# Loop and helix against a charged, greasy face: a minibinder on a BrnT family toxin

The target is a BrnT family toxin from Bacteria, and the sequence shown may be a single domain of it.

Target sequence: MPSFEFDANKSALNKEKHGLDFEESKELWKGPVFEFPVREKMREMRYVALGKIDGNPYTGIVSYRGATIRIISVRPSNQREIEQYAVSIKKTESRISKA

Starting minibinder sequence: QYFSFIDYISSEEDLEEYIEYLAERYAKAMGLSEEEFIKLARKYMKRFDEKHKDELAEAYEKYGEKDPKKFAKEFRKILEKAKQ

Here is the predicted structure of the unmutated complex.
């Protein structure tokens, strides 16, 4: 399990907006997760993390401090994110079957 | 697929950080100081709907790194649309 950090107030706001806080959001990293850098090269790089929580598609926005994942936001995936997850999981399955 | 910062803003702090990023890179190309750019962007980017966000993301992907002057032109057009 990775190490996590986050702002407690943002975690509570995420619970209000999306129905889960950042402790609950750690579940995203228990299954397959596909991470993509945000295009803008900000001072602290951000990543979009695509995964599932209890079988439902979720998207996290994170940054990294070494091996520690800083959780910025987690919400249900939109259609584009769901489609990208499907592409990524299929690509992983194809790679395994060839190996 | 690309993931643009505009689609992943989760707080006012995120928006301010993004505006500062854009100002540093594109204010001069718009004929503005960074302070003038930030004031303008702060006013209208809060109003962006999904179409404005898609246009910004596409402009950044096409021009953001390759042609800052053209990105600045596209960004100005998007801001003008958000005024209306």
């Amino acid at each position: 399990m990775p190490s996590f950090e986050f702002d407690a107030n943002k975690s509570a706001l995420n619970k209000e907006k999306h129905g889960l806080d950042f402790e609950e959001s750690k579940e995203l990293w228990k299954g397959p997760v596909f991470e993509f850098p945000v295009r803008e090269k900000m001072r602290e790089m951000r990543y979009v993390a695509l995964g599932k929580i209890d079988g439902n598609p979720y998207t996290g926005i994170v940054s990294y401090r070494g091996a520690t994942i800083r959780i910025i936001s987690v919400r249900p995936s939109n259609q584009r994110e769901i489609e990208q997850y499907a592409v990524s999981i299929k690509k992983t399955e194809s790679r395994i079957s060839k190996a | 697929q690309y993931f643009s910062f505009i689609d992943y803003i989760s707080s006012e702090e995120d928006l301010e950080e993004y505006i500062e990023y854009l100002a540093e890179r594109y204010a001069k190309a718009m004929g503005l100081s960074e302070e003038e750019f930030i004031k303008l962007a702060r006013k209208y980017m809060k109003r962006f709907d999904e179409k404005h966000k898609d246009e910004l993301a596409e402009a950044y992907e096409k021009y953001g790194e390759k042609d800052p002057k053209k990105f600045a032109k596209e960004f100005r057009k998007i801001l003008e649309k958000a005024k209306q």

Every structure, contact and effect on binding described here is a structure prediction model's reasonable guess; none has been measured in a laboratory.

## The loop beside Arg39 and Glu40

Round 1 puts histidine in place of Ser4, in the binder's N-terminal loop. Predicted affinity increases, so this mutation is kept and His4 belongs to the best design so far. In the starting design, the small Ser4 makes a hydrogen bond to the target's Glu40. His4 instead lies against both Arg39 and Glu40 of the target. Two other binder contacts disappear in the model: the hydrogen bonds from Tyr18 to Glu40 and from Tyr21 to the backbone of Lys41. The likely gain is surface, since histidine's polar ring can cover more of these two polar target residues than serine's short side chain can.

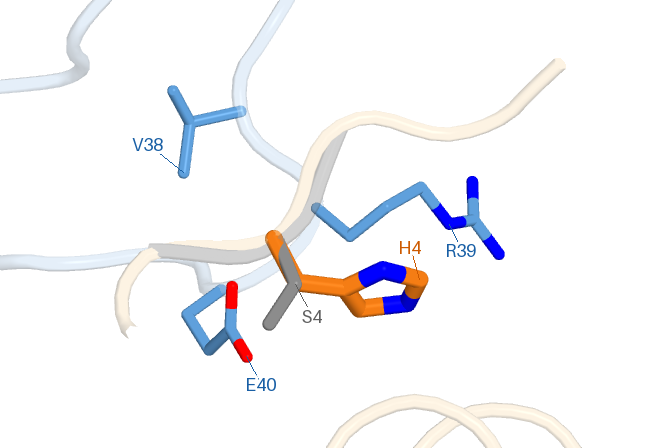
Close-up of histidine in place of Ser4, with the old side chain in gray, the new one in orange and target residues Val38, Arg39 and Glu40 in blue. These views use one predicted model apiece and draw its polar contacts as dashes; some don't hold up in repeat predictions, and the text doesn't count them.

## Helix 3 opposite Arg39

Round 2 tests tryptophan in place of Glu61, on the binder's helix 3. Predicted binding is much weaker, and the mutation is dropped. Glu61 rests against the target's Arg39 and forms a salt bridge with it, a pairing of opposite charges. Trp61 has no charge to offer and makes only slight contact with the arginine. Elsewhere, Tyr18 gains a hydrogen bond to the target's Glu40 while His4 no longer packs against that residue. The lost charge pairing is the probable reason for the drop.

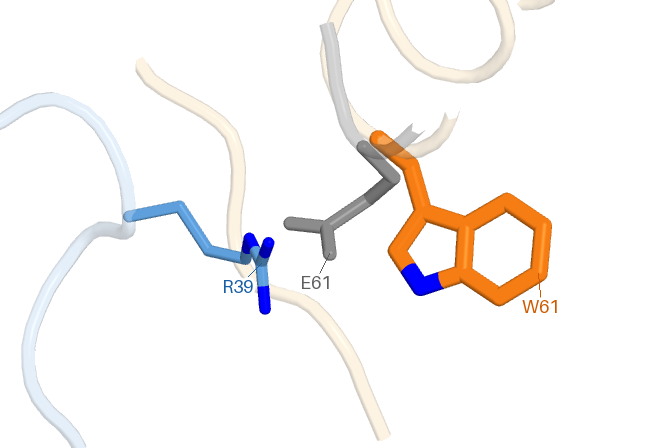
Close-up of tryptophan in place of Glu61, with target residue Arg39.

Round 3 stays at the same position, with tyrosine in place of Glu61. Predicted affinity decreases again, plainly though less severely than with tryptophan, and Glu61 remains. The contacts change just as they did before: the salt bridge with the target's Arg39 is gone, the new ring only grazes that residue, Tyr18 gains its hydrogen bond to Glu40, and His4 loses its packing there. Tyrosine is also neutral, so the same inference about charge holds. The contacts do not show why tyrosine is the milder of the two.

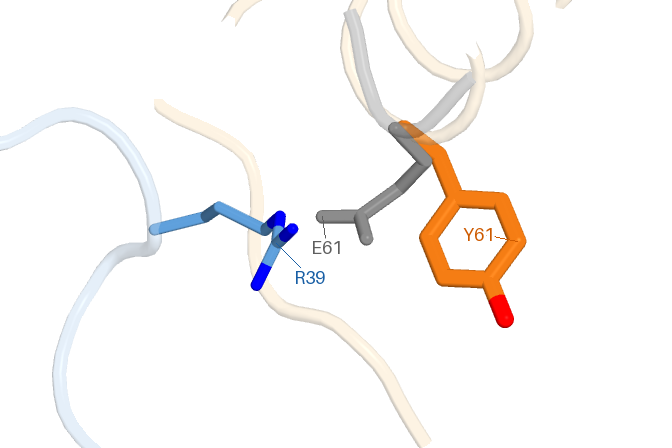
Close-up of tyrosine in place of Glu61, with target residue Arg39.

## Helix 1 and the loop's greasy contacts

Round 4 moves to helix 1, with aspartate in place of Glu17. Predicted affinity is essentially unchanged, and the best design so far keeps its glutamate. Glu17 packs against the target's Met42 and forms a salt bridge with Arg46. Aspartate carries the same charge on a shorter side chain; in the model it loses the salt bridge and has little contact left with Met42. The loss may cost little because the binder's Asp14, also on helix 1, still pairs with Arg46.

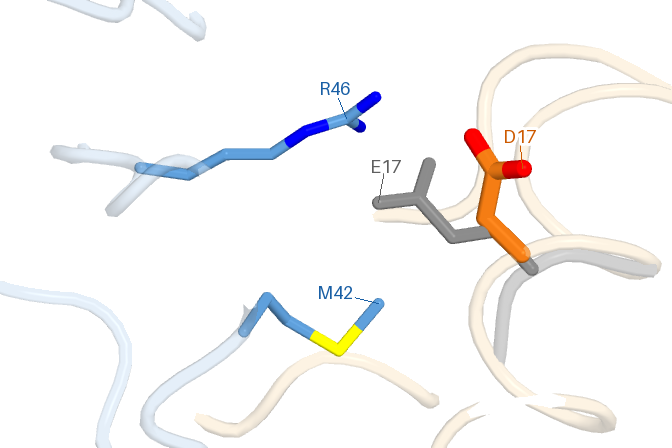
Close-up of aspartate in place of Glu17, with target residues Met42 and Arg46.

Round 5 introduces methionine in place of Tyr8, in the loop. The predicted strength of binding stays about the same, and Tyr8 is retained. Tyr8 packs on the target's Val48, Ile61 and Glu81, with a hydrogen bond to Glu81. Met8 gives up both contacts with Glu81 but still covers Val48 and Ile61, while Tyr18 gains a hydrogen bond to Glu40. Methionine is nonpolar and fairly large, which probably lets it serve the two greasy target residues about as well as the tyrosine ring does.

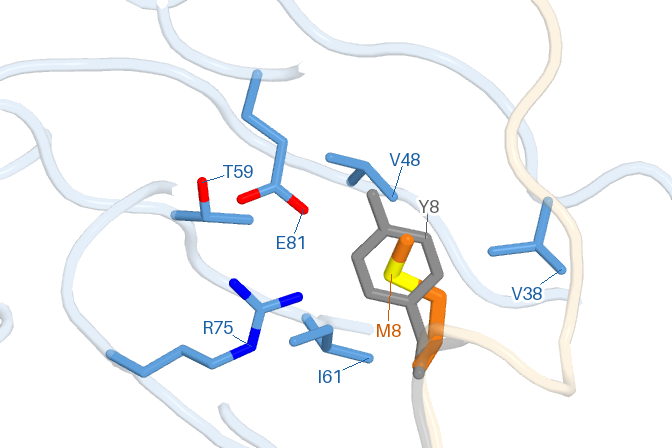
Close-up of methionine in place of Tyr8, with target residues including Val48, Ile61 and Glu81.

## The two loop phenylalanines

Round 6 places isoleucine in place of Phe3. Predicted binding is far weaker, and the mutation is not carried forward. Phe3 sits against the target's Phe36, Val48 and Gln84, and its backbone shares a hydrogen bond with the backbone of Arg39. Ile3 keeps that backbone link and the packing on Phe36 and Val48. It trades Gln84 for Val38, and Tyr18 gains a hydrogen bond to Glu40. The listed contacts therefore look almost intact. What is missing is the broad aromatic ring, and isoleucine, though nonpolar, is probably too small to replace it.

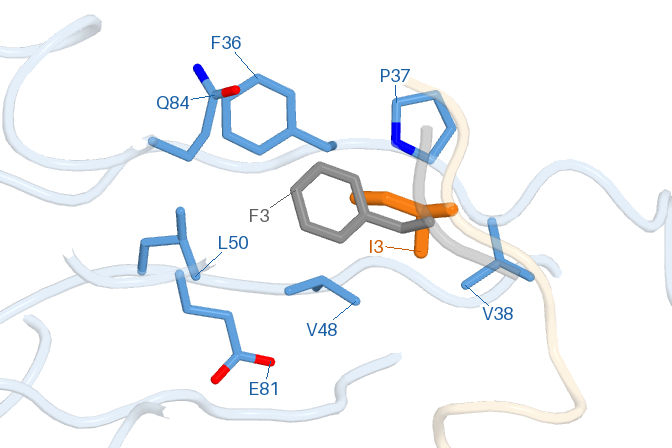
Close-up of isoleucine in place of Phe3, with target residues including Phe36, Val38, Val48 and Gln84.

Round 7 turns to the other phenylalanine, with histidine in place of Phe5. Predicted affinity decreases, and Phe5 stays. The residue lies among the target's Val38, Glu40, Met42 and Arg46, and its backbone makes a hydrogen bond to Glu40. His5 preserves every one of these contacts, and both His4 and Tyr18 even gain hydrogen bonds to Glu40. A tally of contacts would not foresee the loss. A plausible reason is that histidine's ring is smaller and more polar, and so a poorer partner for the nonpolar Val38 and Met42.

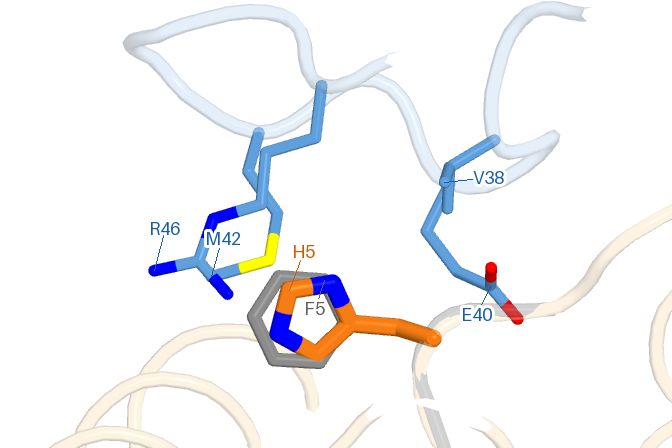
Close-up of histidine in place of Phe5, with target residues Val38, Glu40, Met42 and Arg46.

## From Met42 across to Gln84 and Lys10

Round 8 returns to helix 1, with serine in place of Glu17. Predicted affinity hardly moves, and the glutamate is kept. Serine is short and uncharged, so the salt bridge with the target's Arg46 goes and only a faint contact with Met42 survives. Nearby, Tyr21 begins to pack on Lys41 and gains a hydrogen bond to that residue's backbone. Aspartate at this position gave the same result, so neither the charge nor the reach of Glu17 appears essential, perhaps because Asp14 still faces Arg46.

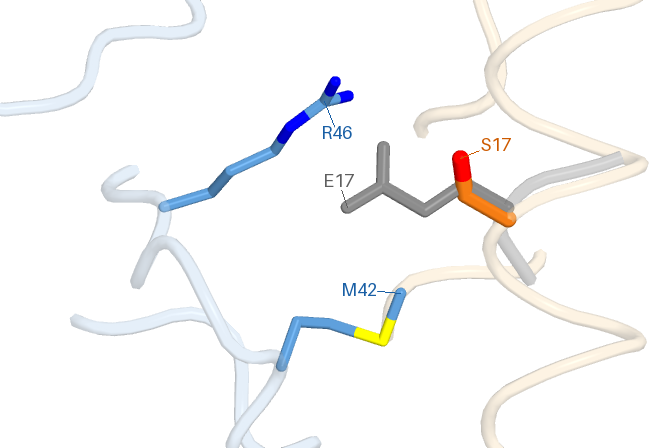
Close-up of serine in place of Glu17, with target residues Met42 and Arg46.

Round 9 goes to the first residue of the chain, with alanine in place of Gln1. Predicted binding is about as strong as before, and Gln1 remains. Its side chain makes a hydrogen bond to the backbone of the target's Arg80 and packs on Gln84. Alanine, with almost no side chain, can do neither, but its own backbone now makes a hydrogen bond to Gln84. That new link may offset what the side chain gave up.

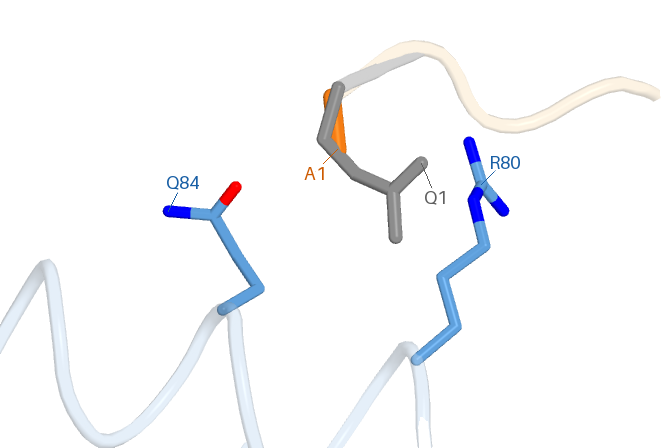
Close-up of alanine in place of Gln1, with target residues Arg80 and Gln84.

Round 10 substitutes lysine in place of Ser11, at the end of the loop near the start of helix 1. Predicted affinity falls sharply, and Ser11 is restored. The serine has only marginal contact with the target's Lys10, so no important interaction is visibly lost. The model cannot place the new lysine reliably either, which leaves its contacts unreadable and the result largely unexplained. One possibility is that this spot has little room for a side chain much larger than serine.

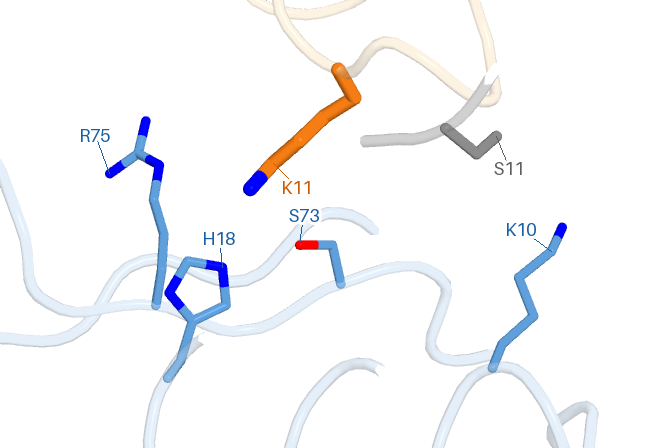
Close-up of lysine in place of Ser11, the variant laid onto the earlier design's pose, with target residues including Lys10, His18, Ser73 and Arg75.

## The loop's centre and the far end of helix 3

Round 11 revisits the loop's centre, with aspartate in place of Phe5. Predicted binding is much weaker, and the mutation is rejected. Phe5 packs on the target's Val38, Glu40, Met42 and Arg46, and its backbone makes a hydrogen bond to Glu40. For Asp5 the model offers no placement that can be trusted, so none of these contacts can be assumed to persist. The likely problem is that a small, charged side chain cannot stand in for a large nonpolar ring beside Val38 and Met42.

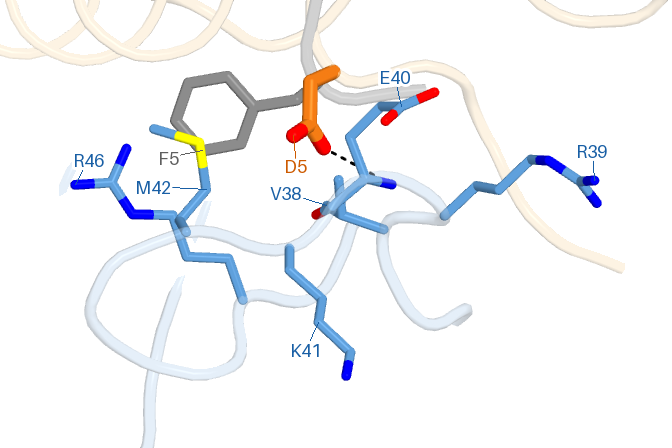
Close-up of aspartate in place of Phe5, with target residues including Val38, Glu40, Met42 and Arg46.

Round 12 trims helix 3, with alanine in place of Glu65. Predicted affinity is practically the same, and the glutamate stays. In the starting design, Glu65 forms a salt bridge with the target's Lys41, but in the best design so far that contact has thinned to a light touch. Ala65 has no lasting contact with the target at all. With so little to lose, the flat result is unsurprising.

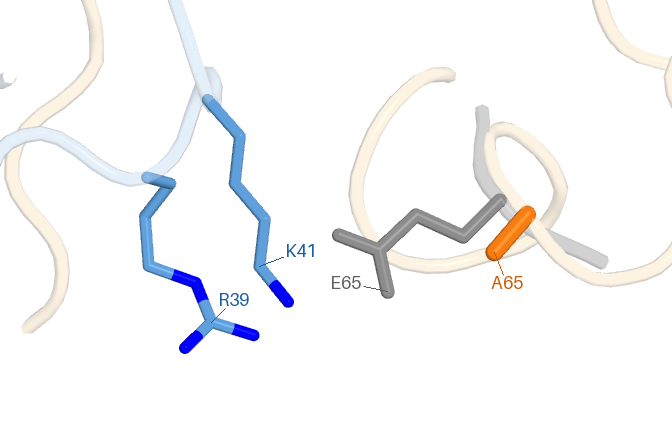
Close-up of alanine in place of Glu65, with target residues Arg39 and Lys41.

## Where helix 1 and the loop meet the target

Round 13 exchanges a charge for a nonpolar side chain: methionine in place of Glu13, on helix 1. Predicted affinity drops heavily, and Glu13 is retained. Glu13 forms a salt bridge with the target's Lys10, whereas Met13 merely packs against that lysine. Other contacts shift too. Asp14 loses its salt bridge with Arg46 and Phe5 its packing on Glu40, while His4 and Tyr18 gain hydrogen bonds to Glu40. Losing the negative charge opposite Lys10 is a probable cause, though the changes at Asp14 and Phe5 may share in the effect.

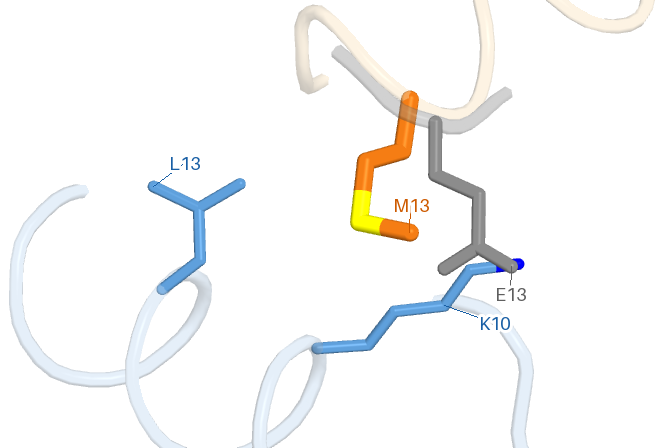
Close-up of methionine in place of Glu13, the old binder laid onto the new pose, with target residues Lys10 and Leu13.

Round 14 sets aspartate in place of Phe3. Predicted binding weakens greatly, and Phe3 is kept. The phenylalanine packs on the target's Phe36, Val48 and Gln84 and pairs backbone to backbone with Arg39. Asp3 has no dependable position in the model, so its contacts cannot be read. Aspartate lacks both the size and the nonpolar character to cover Phe36 and Val48, which is the simplest explanation.

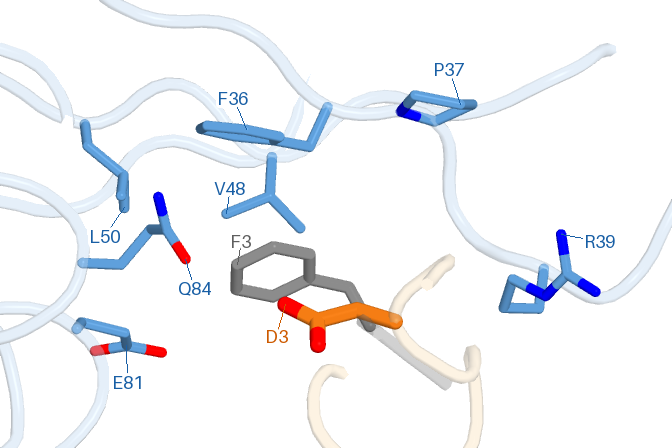
Close-up of aspartate in place of Phe3, the variant laid onto the earlier design's pose, with target residues including Phe36, Arg39, Val48 and Gln84.

Round 15 brings tyrosine in place of Ser11. Once more predicted affinity falls a long way, and the serine stays. As with lysine here, the original residue has only a passing contact with the target's Lys10, and the replacement cannot be positioned with confidence. The contacts do not account for the loss. Because lysine is charged and tyrosine is neutral, repulsion from Lys10 cannot explain both results; their shared bulk could, but that remains a guess.

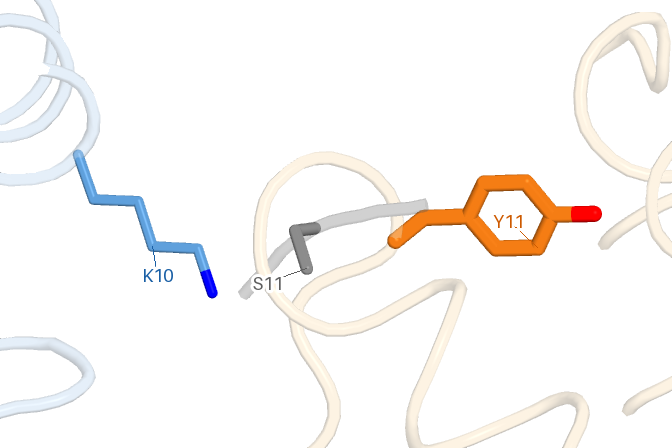
Close-up of tyrosine in place of Ser11, with target residue Lys10.

## Helix 1 facing Lys41

Round 16 has tryptophan in place of Tyr21, on helix 1. Predicted binding is stronger, and the mutation is carried forward, so the best design so far now has both His4 and Trp21. Tyr21 packs on the target's Glu40 and Met42. Trp21 holds on to both and also covers Lys41, lying between them in sequence, while Tyr18 loses its packing on Glu40. Tryptophan's larger aromatic surface is the likely source of the gain, as it can rest on Met42 and on the nonpolar part of the lysine side chain.

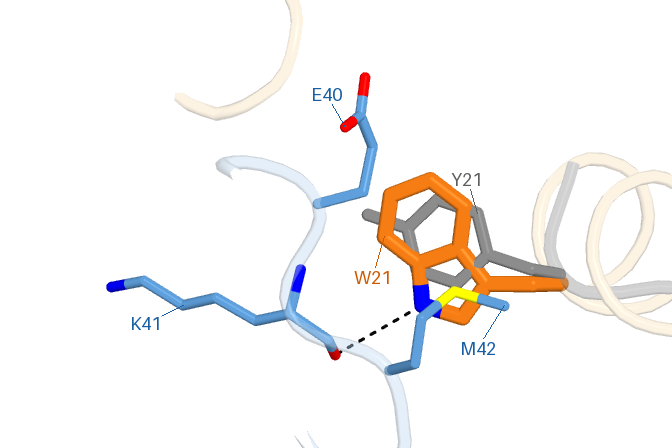
Close-up of tryptophan in place of Tyr21, with target residues Glu40, Lys41 and Met42.

## The loop's aromatic residues

Round 17 tries histidine in place of Phe3. Predicted affinity decreases, and the phenylalanine remains. His3 still packs on the target's Phe36 and Val48 and keeps the backbone pairing with Arg39. Its packing on Gln84 gives way to a hydrogen bond. Around it, the backbone of Gln1 gains a hydrogen bond to Gln84, and Tyr8 no longer packs on Glu81. Even with added polar links, the exchange is unfavorable, probably because a smaller, more polar ring suits Phe36 and Val48 less well.

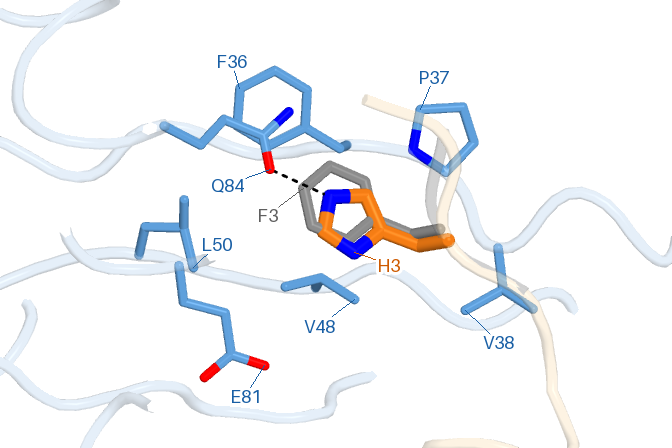
Close-up of histidine in place of Phe3, with target residues including Phe36, Val48, Glu81 and Gln84.

Round 18 sets tyrosine in place of Phe5. Predicted affinity holds level, and Phe5 is left in place. Tyr5 reproduces the old contacts: packing on the target's Val38, Glu40, Met42 and Arg46, and a backbone hydrogen bond to Glu40. Tyrosine keeps the six-membered carbon ring of phenylalanine and adds a hydroxyl group, which this site seems to accept without benefit.

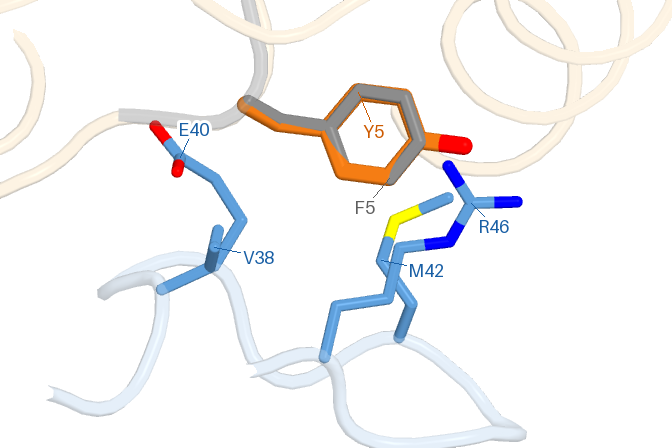
Close-up of tyrosine in place of Phe5, with target residues Val38, Glu40, Met42 and Arg46.

Round 19 places tryptophan in place of Tyr2. Predicted binding is weaker, and Tyr2 is kept. Both residues pack on the target's Arg39, and Trp2 even adds a backbone hydrogen bond to Arg80. The contacts therefore give no reason for the loss. Tryptophan is bulkier and lacks tyrosine's hydroxyl group, but nothing here shows whether either difference matters.

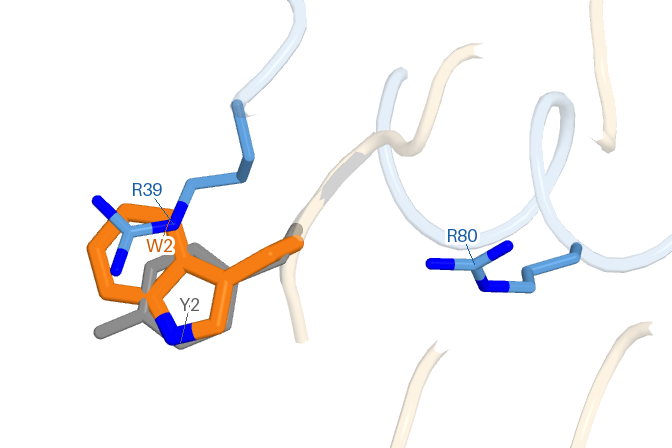
Close-up of tryptophan in place of Tyr2, with target residues Arg39 and Arg80.

## The resulting interface

The best design overall is the starting minibinder with histidine at position 4 and tryptophan at position 21. Its predicted affinity is plainly higher than that of the starting design, and its modelled interface is confident.

Final minibinder sequence: QYFHFIDYISSEEDLEEYIEWLAERYAKAMGLSEEEFIKLARKYMKRFDEKHKDELAEAYEKYGEKDPKKFAKEFRKILEKAKQ

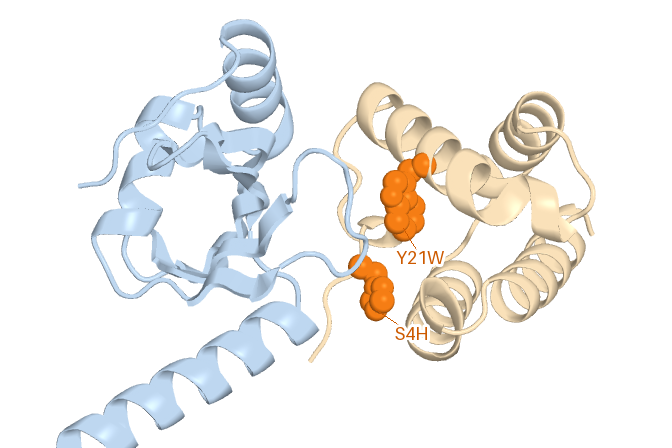
The whole final complex, with the target in pale blue, the binder in pale orange and the side chains that differ from the start as orange spheres.

## What this target wants from a binder

The predictions favor a nonpolar loop framed by well-placed negative charges. At position 3, facing the target's Phe36 and Val48, they favor phenylalanine: isoleucine, histidine and aspartate are all predicted to bind less well. At position 5, beside Val38 and Met42, phenylalanine and tyrosine are predicted to be equivalent, while histidine is worse and aspartate much worse. The common thread is a large, mostly nonpolar ring.

Around Glu40 and Lys41, the predictions favor broad side chains that can lie across polar residues, as histidine does at position 4 and tryptophan at position 21. Bigger is not always better, however, since tryptophan is predicted to be worse than tyrosine at position 2.

The target's basic residues favor acidic partners at two positions: Glu13 opposite Lys10 and Glu61 opposite Arg39. Some doubt remains, because the replacements changed shape as well as charge, and the one at position 13 also disturbed neighboring contacts. Nor does every acidic residue matter equally. Glu17 and Glu65 can be replaced with little predicted effect, as can Gln1 and Tyr8, at least by the residues tried. These positions offer freedom for other needs.

What the predictions advise against is a small charged side chain in place of either loop phenylalanine, a neutral aromatic residue at position 61, methionine at position 13, and lysine or tyrosine at position 11, where serine is best left alone even though the reason is unclear. They also carry a general warning: a variant can keep nearly all its listed contacts, or gain hydrogen bonds, and still be predicted to bind less well. The size and polarity of the side chain deserve as much attention as the number of its contacts.